# Designing a nanobody against a Streptomyces helicase associated domain

How does a binder grip a surface where small hydrophobic patches lie among long, charged side chains? On this helicase associated domain-containing protein from Streptomyces, a helix mixes alanines with arginine, lysine and glutamate, while a neighbouring strand offers backbone hydrogen bonds. Nothing here is measured in a lab: a prediction model supplies the structures and judges each effect.

Target sequence: MPVGASRWEINLAAARQFKAREGHLRVPRAHTETVTDTDGREHHIRLGVFRSNTRTHHKKQKLSPEQIREATETGLLA

Starting nanobody: QVQLVESGGGLVQAGGSLRLSCAASGRTDSIDSMGWYRQAPGKQRELVAAIIMGRFTMYGDFVKGRFTISRGNAKNTVYLQMNSLSVEDTAVYYCAALDPREVFKYRTNGDESYYWGQGTQVTVSS

The predicted pose of the binder on its target:
């Protein structure tokens, strides 16, 4: 069993979870999303901040090609 | 390219249980998330439960511990165990699967990247 999911992976899961529930990614800046591993471990993710930072990093060309792909697939850069 | 086949719906008395099954077939190698949505007449479709990116679970607030999503031993199969059912759970339940590679085709709305089953009716009588 590898060590747990990366921080980036957990943040992406939070975004996917929000979108699956709400149908959009218009996340309020202050919003915190709780993501639960299948092992029951909870992660409290500041999703509004994550979305804002990811979009800013994209504009500044600071995301890797893989991060761009994953953020696009999730809908964070829309 | 991906077909979702649901089963397990039906009529049940309040307080009862049902287990829904969904099997994905076809080009399933890149599906990373599967789950269940429901839609009652006159209401919007809402998330019931999902396994996200193969390792995270989520439930709609209304579930309140009554339902459990799980993966089957057969690949690309998910189950929804529904306990303590009430008349308010009456709805068509849809299996959904996300293939992230299809997202690039519909950059403005991730909802088009989901595959959907035909739905299975769950009816809870009082």
């Amino acid at each position: 069993m590898p060590v747990g999911a990366s921080r980036w992976e957990i943040n992406l899961a939070a975004a996917r979870q929000f979108k699956a529930r709400e149908g959009h990614l218009r996340v309020p800046r202050a919003h915190t999303e709780t993501v639960t591993d299948t092992d029951g471990r909870e992660h409290h993710i500041r999703l509004g901040v994550f979305r804002s930072n990811t979009r800013t990093h994209h504009k500044k060309q600071k995301l890797s090609p893989e991060q761009i792909r994953e953020a696009t697939e999730t809908g964070l850069l829309a | 390219q991906v077909q979702l086949v649901e089963s397990g719906g039906g009529l049940v008395q309040a307080g009862g249980s049902l287990r829904l099954s969904c099997a994905a077939s076809g080009r399933t190698d890149s599906i990373d998330s599967m789950g269940w949505y429901r839609q009652a007449p006159g209401k919007q479709r809402e998330l019931v439960a999902a396994i996200i990116m193969g390792r995270f679970t989520m439930y709609g607030d209304f579930v309140k511990g009554r339902f459990t999503i799980s993966r089957g031993n057969a690949k690309n199969t998910v189950y929804l165990q529904m306990n303590s059912l009430s008349v308010e759970d009456t709805a068509v339940y849809y299996c959904a699967a996300l293939d992230p590679r299809e997202v690039f085709k519909y950059r403005t709305n991730g909802d088009e990247s989901y595959y959907w089953g035909q739905g299975t009716q769950v009816t809870v009588s009082s």

Numbering is sequential along each chain, with no antibody scheme, and mutations always belong to the binder. At the start, its CDR2 loop spans the target's helix and strand, CDR1 reaches target Arg16, and CDR3 rests against a second helix at target Glu73.

1. What does Ser30Gly/Thr57Val do? It comes out ahead in the prediction and becomes the parent sequence, on which further trials build. In CDR2, Val57 keeps threonine's backbone hydrogen bond to target Thr36 and adds packing against it, plausibly because a methyl replaces a hydroxyl. Binder Pro100 also gains contact with target Arg16. CDR1 position 30 has no lasting contact either way, although its contribution cannot be excluded.

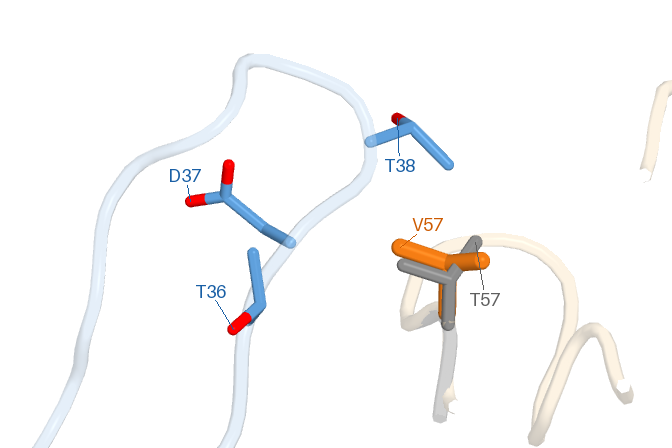
Thr57Val beside target Thr36, Asp37 and Thr38, with the old side chain gray, the new one orange and target residues blue. These views use one predicted model apiece and draw its polar contacts as dashes; the discussion ignores those that don't recur across predictions.

2. How does Leu98Trp/Val103Arg fare in CDR3? It ranks about level, so the parent sequence stays. Leu98 only grazes target Arg16, and the much larger tryptophan merely brushes target Arg16 and Glu73. Arg103 loses valine's light touch on target Glu73, forming no steady salt bridge despite the opposite charges. Binder Pro100 slips off target Arg16.

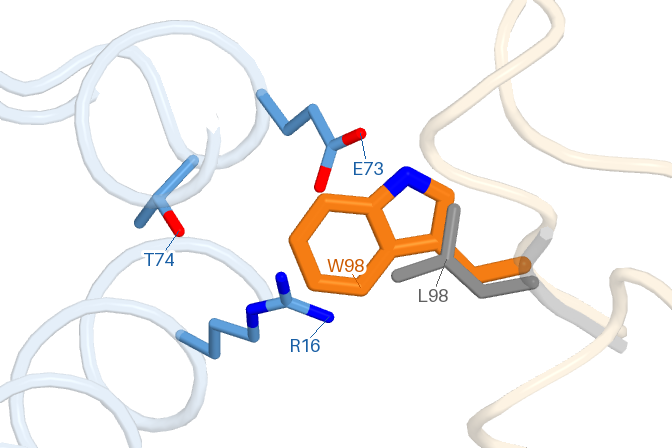
Leu98Trp near target Arg16, Glu73 and Thr74.

3. What follows from Ser33Arg/Glu112Asp? The modelled interaction gets weaker. In CDR3, Asp112 forms a salt bridge with target Lys19, which glutamate simply leans on. In CDR1, Arg33 skims target Arg16, as serine does, and also Ala20. Binder Met58 gains contact with target Ala20, while binder Pro100 leaves target Arg16. Bringing two arginines together may cost more than the new bridge returns.

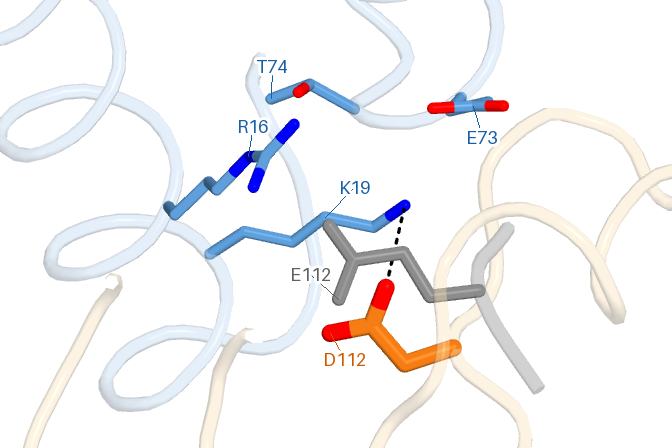
Glu112Asp with target Arg16, Lys19 and Glu73.

4. Where does Arg55Lys/Phe56Glu/Leu98Ile/Pro100Ala rank? Far lower, with no reliable placement on the target. In the parent's CDR2, Phe56 lies against target Ile10, Ala13, Val35 and Asp37, while binder Arg55 touches target Ala5, pairs with Glu9 and shares a backbone hydrogen bond with Thr38. Glutamate probably suits the ring's largely nonpolar site poorly, but the lysine and both CDR3 mutations may share the blame.

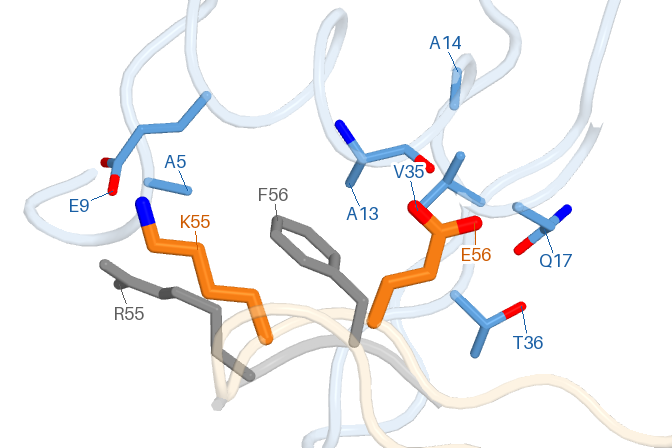
Phe56Glu and Arg55Lys laid onto the parent's pose, near target Ala5, Glu9, Ala13 and Val35.

5. What is the effect of Arg55Leu/Phe56His/Leu98Glu/Arg107Val? It is predicted to impair binding severely, and the new contacts cannot be trusted. Leucine cannot reproduce the salt bridge from binder Arg55 to target Glu9, and histidine offers a smaller, more polar ring to target Ile10 and Val35. Since binder Leu98 and Arg107 have little or no target contact beforehand, the CDR2 mutations are the likelier causes.

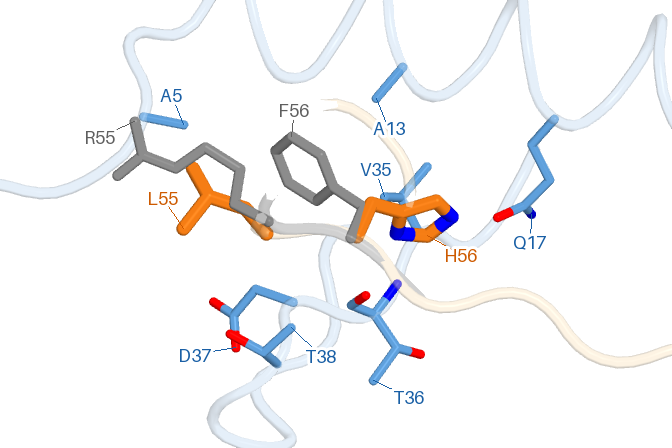
Phe56His and Arg55Leu laid onto the parent's pose, near target Ala5, Ala13, Val35 and Asp37.

6. What happens with Pro100Gln/Arg107Leu? This CDR3 pair comes out far behind in the prediction, leaving the binder's position uncertain. Pro100 in the parent rests on target Arg16 and Glu73, and its ring restricts the backbone, so glutamine may sacrifice both packing and loop shape. Binder Arg107 has no stable target partner, but an indirect role remains possible.

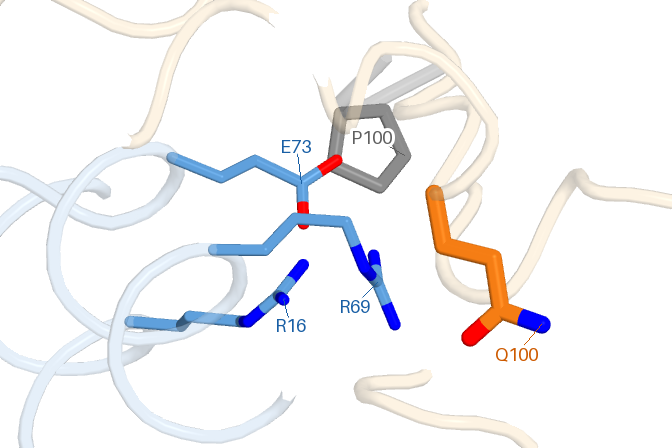
Pro100Gln among target Arg16, Arg69 and Glu73.

7. How does Met53Trp/Arg55Leu/Leu98Gln/Glu112Arg compare with the parent sequence? It ranks much lower, and no dependable complex emerges. CDR2's flexible Met53 fits along target Leu12, Ala13 and Arg16, where a rigid tryptophan may be too bulky. Leu55 removes the charge that pairs with target Glu9, and Arg112 puts a positive charge at a position facing target Lys19. These possible costs cannot be separated from each other or from Leu98Gln.

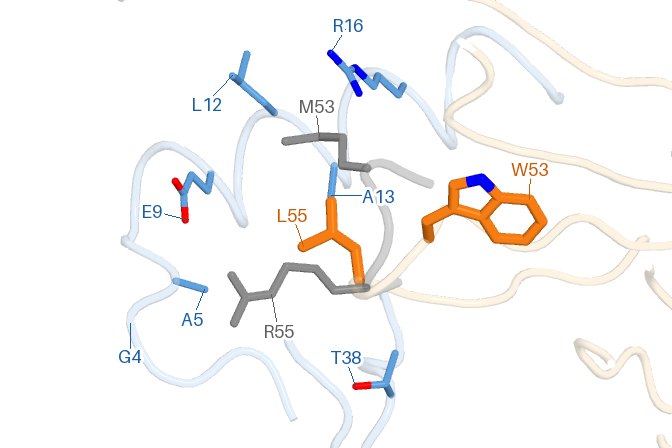
Arg55Leu and Met53Trp with target Ala5, Glu9, Leu12, Ala13 and Arg16.

8. What comes of Asp32Glu/Arg55Trp/Val57Tyr/Met58Val? The modelled interaction gets much weaker, and its geometry is unresolved. Tryptophan cannot supply arginine's charge to target Glu9. The other mutations lengthen the CDR1 acid that pairs with target Arg16, enlarge the side chain on target Thr36 and shorten the one on target Gln17. Disturbing so much of CDR2 together plausibly spoils its fit.

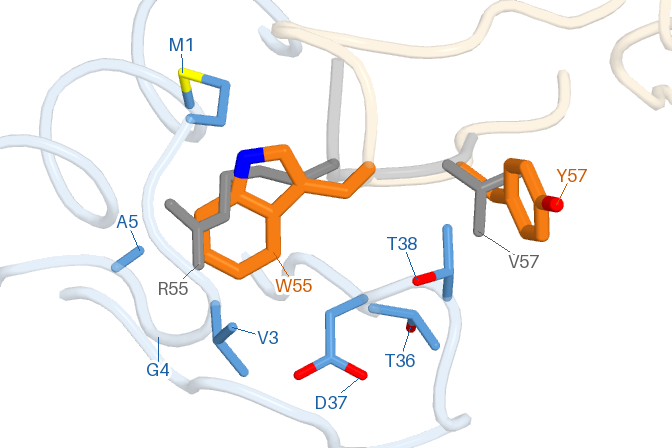
Arg55Trp and Val57Tyr near target Ala5, Thr36, Asp37 and Thr38.

9. Which way does Pro100Lys/Gly110Leu move the prediction? The design comes out behind. In CDR3, Lys100 still touches target Glu73 but loses proline's contact with target Arg16 and approaches target Arg69, a likely source of repulsion. Leu110 trades glycine's backbone hydrogen bond to target Lys19 for packing on target Gly23. An added contact between framework Leu47 and target Arg21 apparently does not compensate.

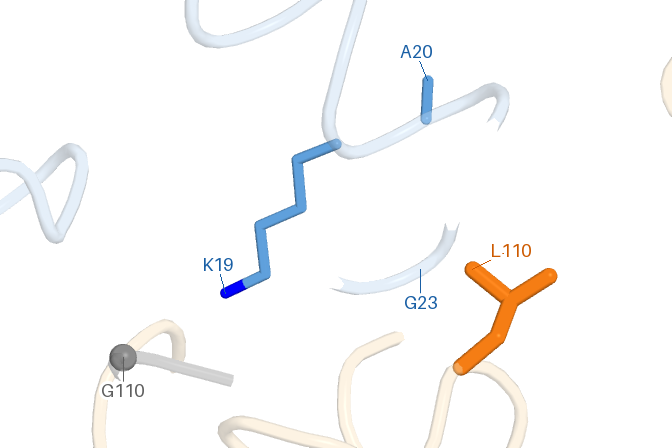
Gly110Leu beside target Lys19, Ala20 and Gly23, with the old binder laid onto the new pose.

10. What does Asp32Ile/Val57Asn do to the ranking? It stays about the same, and the parent sequence is retained. Ile32 replaces aspartate's salt bridge to target Arg16 with packing, while binder Glu112 takes up a bridge to that arginine, perhaps covering the loss. Asn57 keeps the backbone hydrogen bond to target Thr36 without valine's packing, and binder Pro100 loses touch with target Arg16.

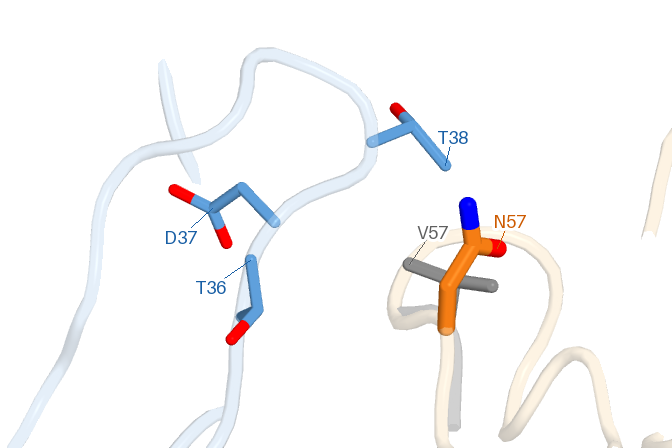
Val57Asn beside target Thr36, Asp37 and Thr38.

11. How does Ser33Arg/Phe56Met turn out? It is predicted to impair binding greatly, with no credible docking arrangement. Methionine is hydrophobic but lacks the broad, flat ring that binder Phe56 sets between the target's helix and strand, so shape may matter as well as greasiness. However, Arg33 also appears in the lower-ranked trial 3, and its charge near target Arg16 could contribute.

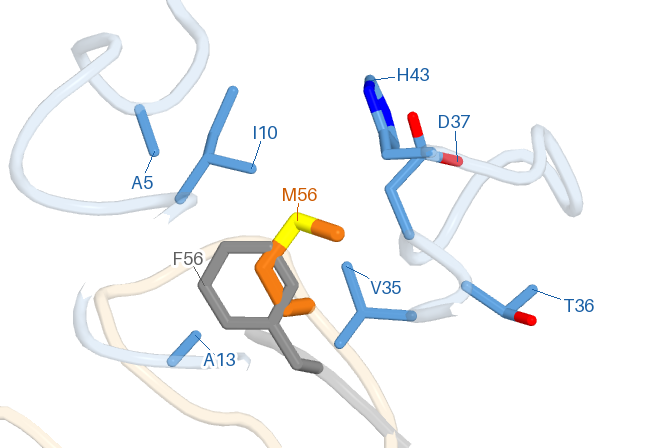
Phe56Met among target Ile10, Ala13, Val35 and Asp37.

12. And what of Phe56Leu/Val57Leu/Pro100Val/Arg101Lys? It falls far behind in the prediction, and the binder cannot be placed with confidence. Each mutation preserves nonpolar character or charge, yet together they remove the aromatic ring on target Ile10 and Val35, reshape the contact with target Thr36, and alter CDR3 beside target Glu73. Losing Phe56 and Pro100 from the binder seems the most likely explanation.

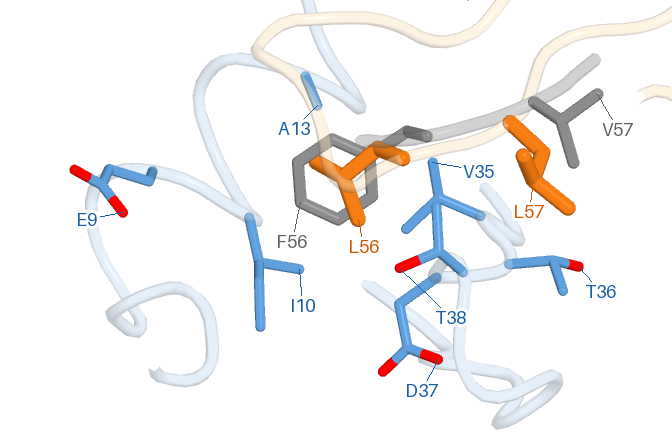
Phe56Leu and Val57Leu with target Ile10, Ala13, Val35 and Thr36.

13. What results from Ile52Met/Arg55Lys/Phe56Gly/Glu112Lys? A much weaker modelled interaction, too uncertain for its contacts to be read. Gly56 leaves no side chain to cover the target's hydrophobic patch. The set also replaces CDR2's Ile52, which lies on target Ala13, Arg16 and Gln17, shortens the partner of target Glu9, and reverses a charge beside target Lys19. Any of these could add to the loss.

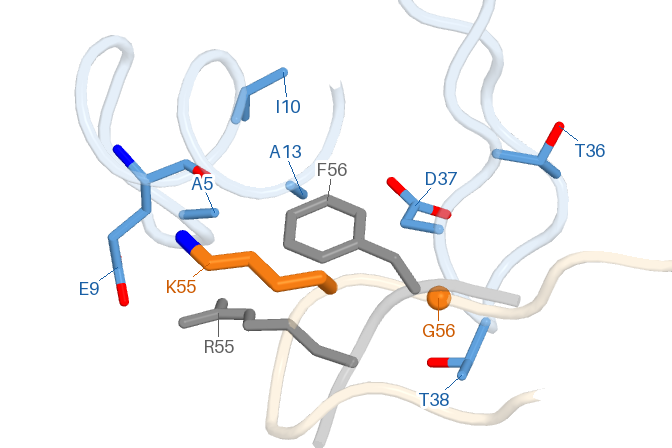
Arg55Lys and Phe56Gly laid onto the parent's pose, near target Glu9, Ile10, Ala13 and Thr38.

14. Where does Met58Gln/Ser113Phe land? It ranks higher and becomes the parent sequence. In CDR2, Gln58 preserves methionine's packing on target Gln17 and adds a hydrogen bond to that residue's backbone. In CDR3, Phe113 reaches target Ala20, a small nonpolar surface that serine leaves alone. Binder Ser33 now hydrogen bonds to target Arg16, which rests on binder Glu112 instead of Ile52 and Pro100, and binder Leu47 meets target Arg21. Either mutation could account for the gain.

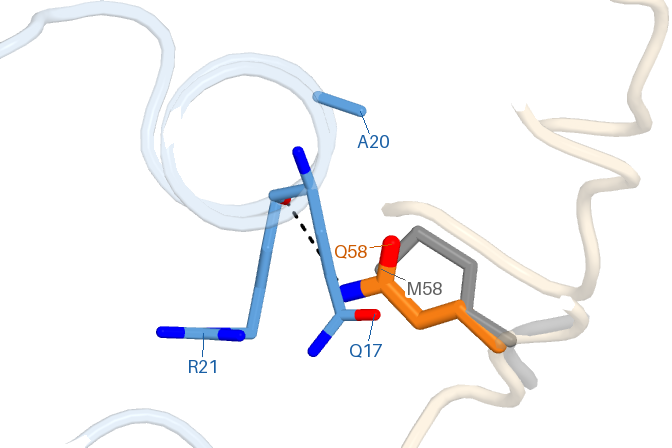
Met58Gln with target Gln17, Ala20 and Arg21.

15. How does this parent respond to Ser33Arg/Arg107His? The variant ranks far lower, and the binder shifts on the target. Arg33 gives up serine's hydrogen bond to target Arg16 and settles on target Ala20. Binder Tyr37 and Gln58 lose their hydrogen bonds to the target helix's backbone, and binder Leu47 leaves target Arg21, despite some new packing elsewhere. Arginine's bulk may force the move, though His107 also loses faint contacts with target Gly75 and Ala78.

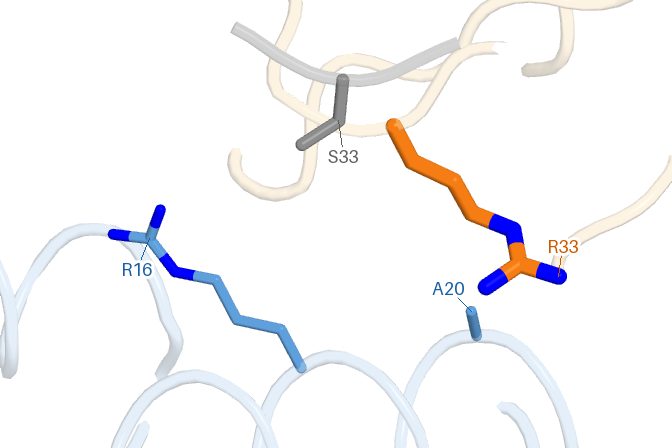
Ser33Arg beside target Arg16 and Ala20.

16. What does Gly54Arg/Gln58Met/Tyr106Ser/Glu112Gly bring? It is predicted to improve binding and is carried forward. Met58 keeps the packing on target Gln17 without the hydrogen bond. Gly112 just brushes target Lys19, surrendering glutamate's packing and its salt bridge with target Arg16. Binder Asp111 replaces Phe113 against target Ala20, and binder Phe56 gains target Ala5. Positions 54 in CDR2 and 106 in CDR3 make no lasting contact before or after. The contacts do not readily explain this gain.

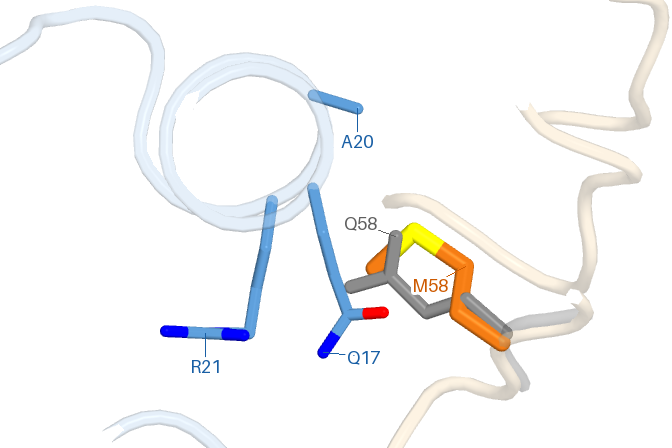
Gln58Met with target Gln17, Ala20 and Arg21.

The design from trial 16 is the best overall and comes out far ahead of the start in the prediction, with a confidently modelled interface. It carries Ser30Gly/Gly54Arg/Thr57Val/Tyr106Ser/Glu112Gly/Ser113Phe.

Final sequence: QVQLVESGGGLVQAGGSLRLSCAASGRTDGIDSMGWYRQAPGKQRELVAAIIMRRFVMYGDFVKGRFTISRGNAKNTVYLQMNSLSVEDTAVYYCAALDPREVFKSRTNGDGFYYWGQGTQVTVSS

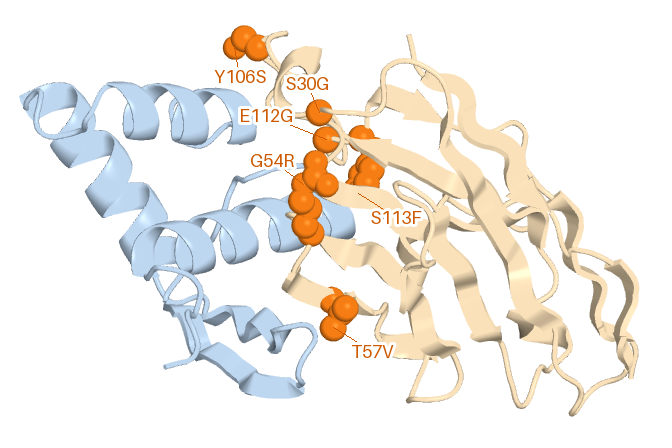
The whole final complex, with the target pale blue, the binder pale orange and side chains that differ from the start as orange spheres.

What, then, does this target want from a binder? The predictions favor an interface carried by CDR2: aromatic Phe56 between the target's helix and strand, positive Arg55 paired with target Glu9, and flexible, nonpolar Met53 along the helix. The backbones of binder residues 55 and 57 hydrogen bond to target Thr38 and Thr36, with Val57 adding compact packing. Either methionine or glutamine serves at binder position 58.

Around that core, the predictions favor a small Ser33 near target Arg16 and Pro100 against target Glu73, with framework Tyr37 and Leu47 on target Ala20 and Arg21. Salt bridges to target Arg16 look negotiable, since binder Asp32 and Glu112 can each be replaced in a variant that keeps the other.

They disfavor replacing binder Phe56, Arg55 or Pro100, or putting arginine at position 33. Every variant that replaces binder Arg107 also falls far behind, despite its sparse contacts. Because all the mutations come in groups, these preferences are inferences from recurring patterns.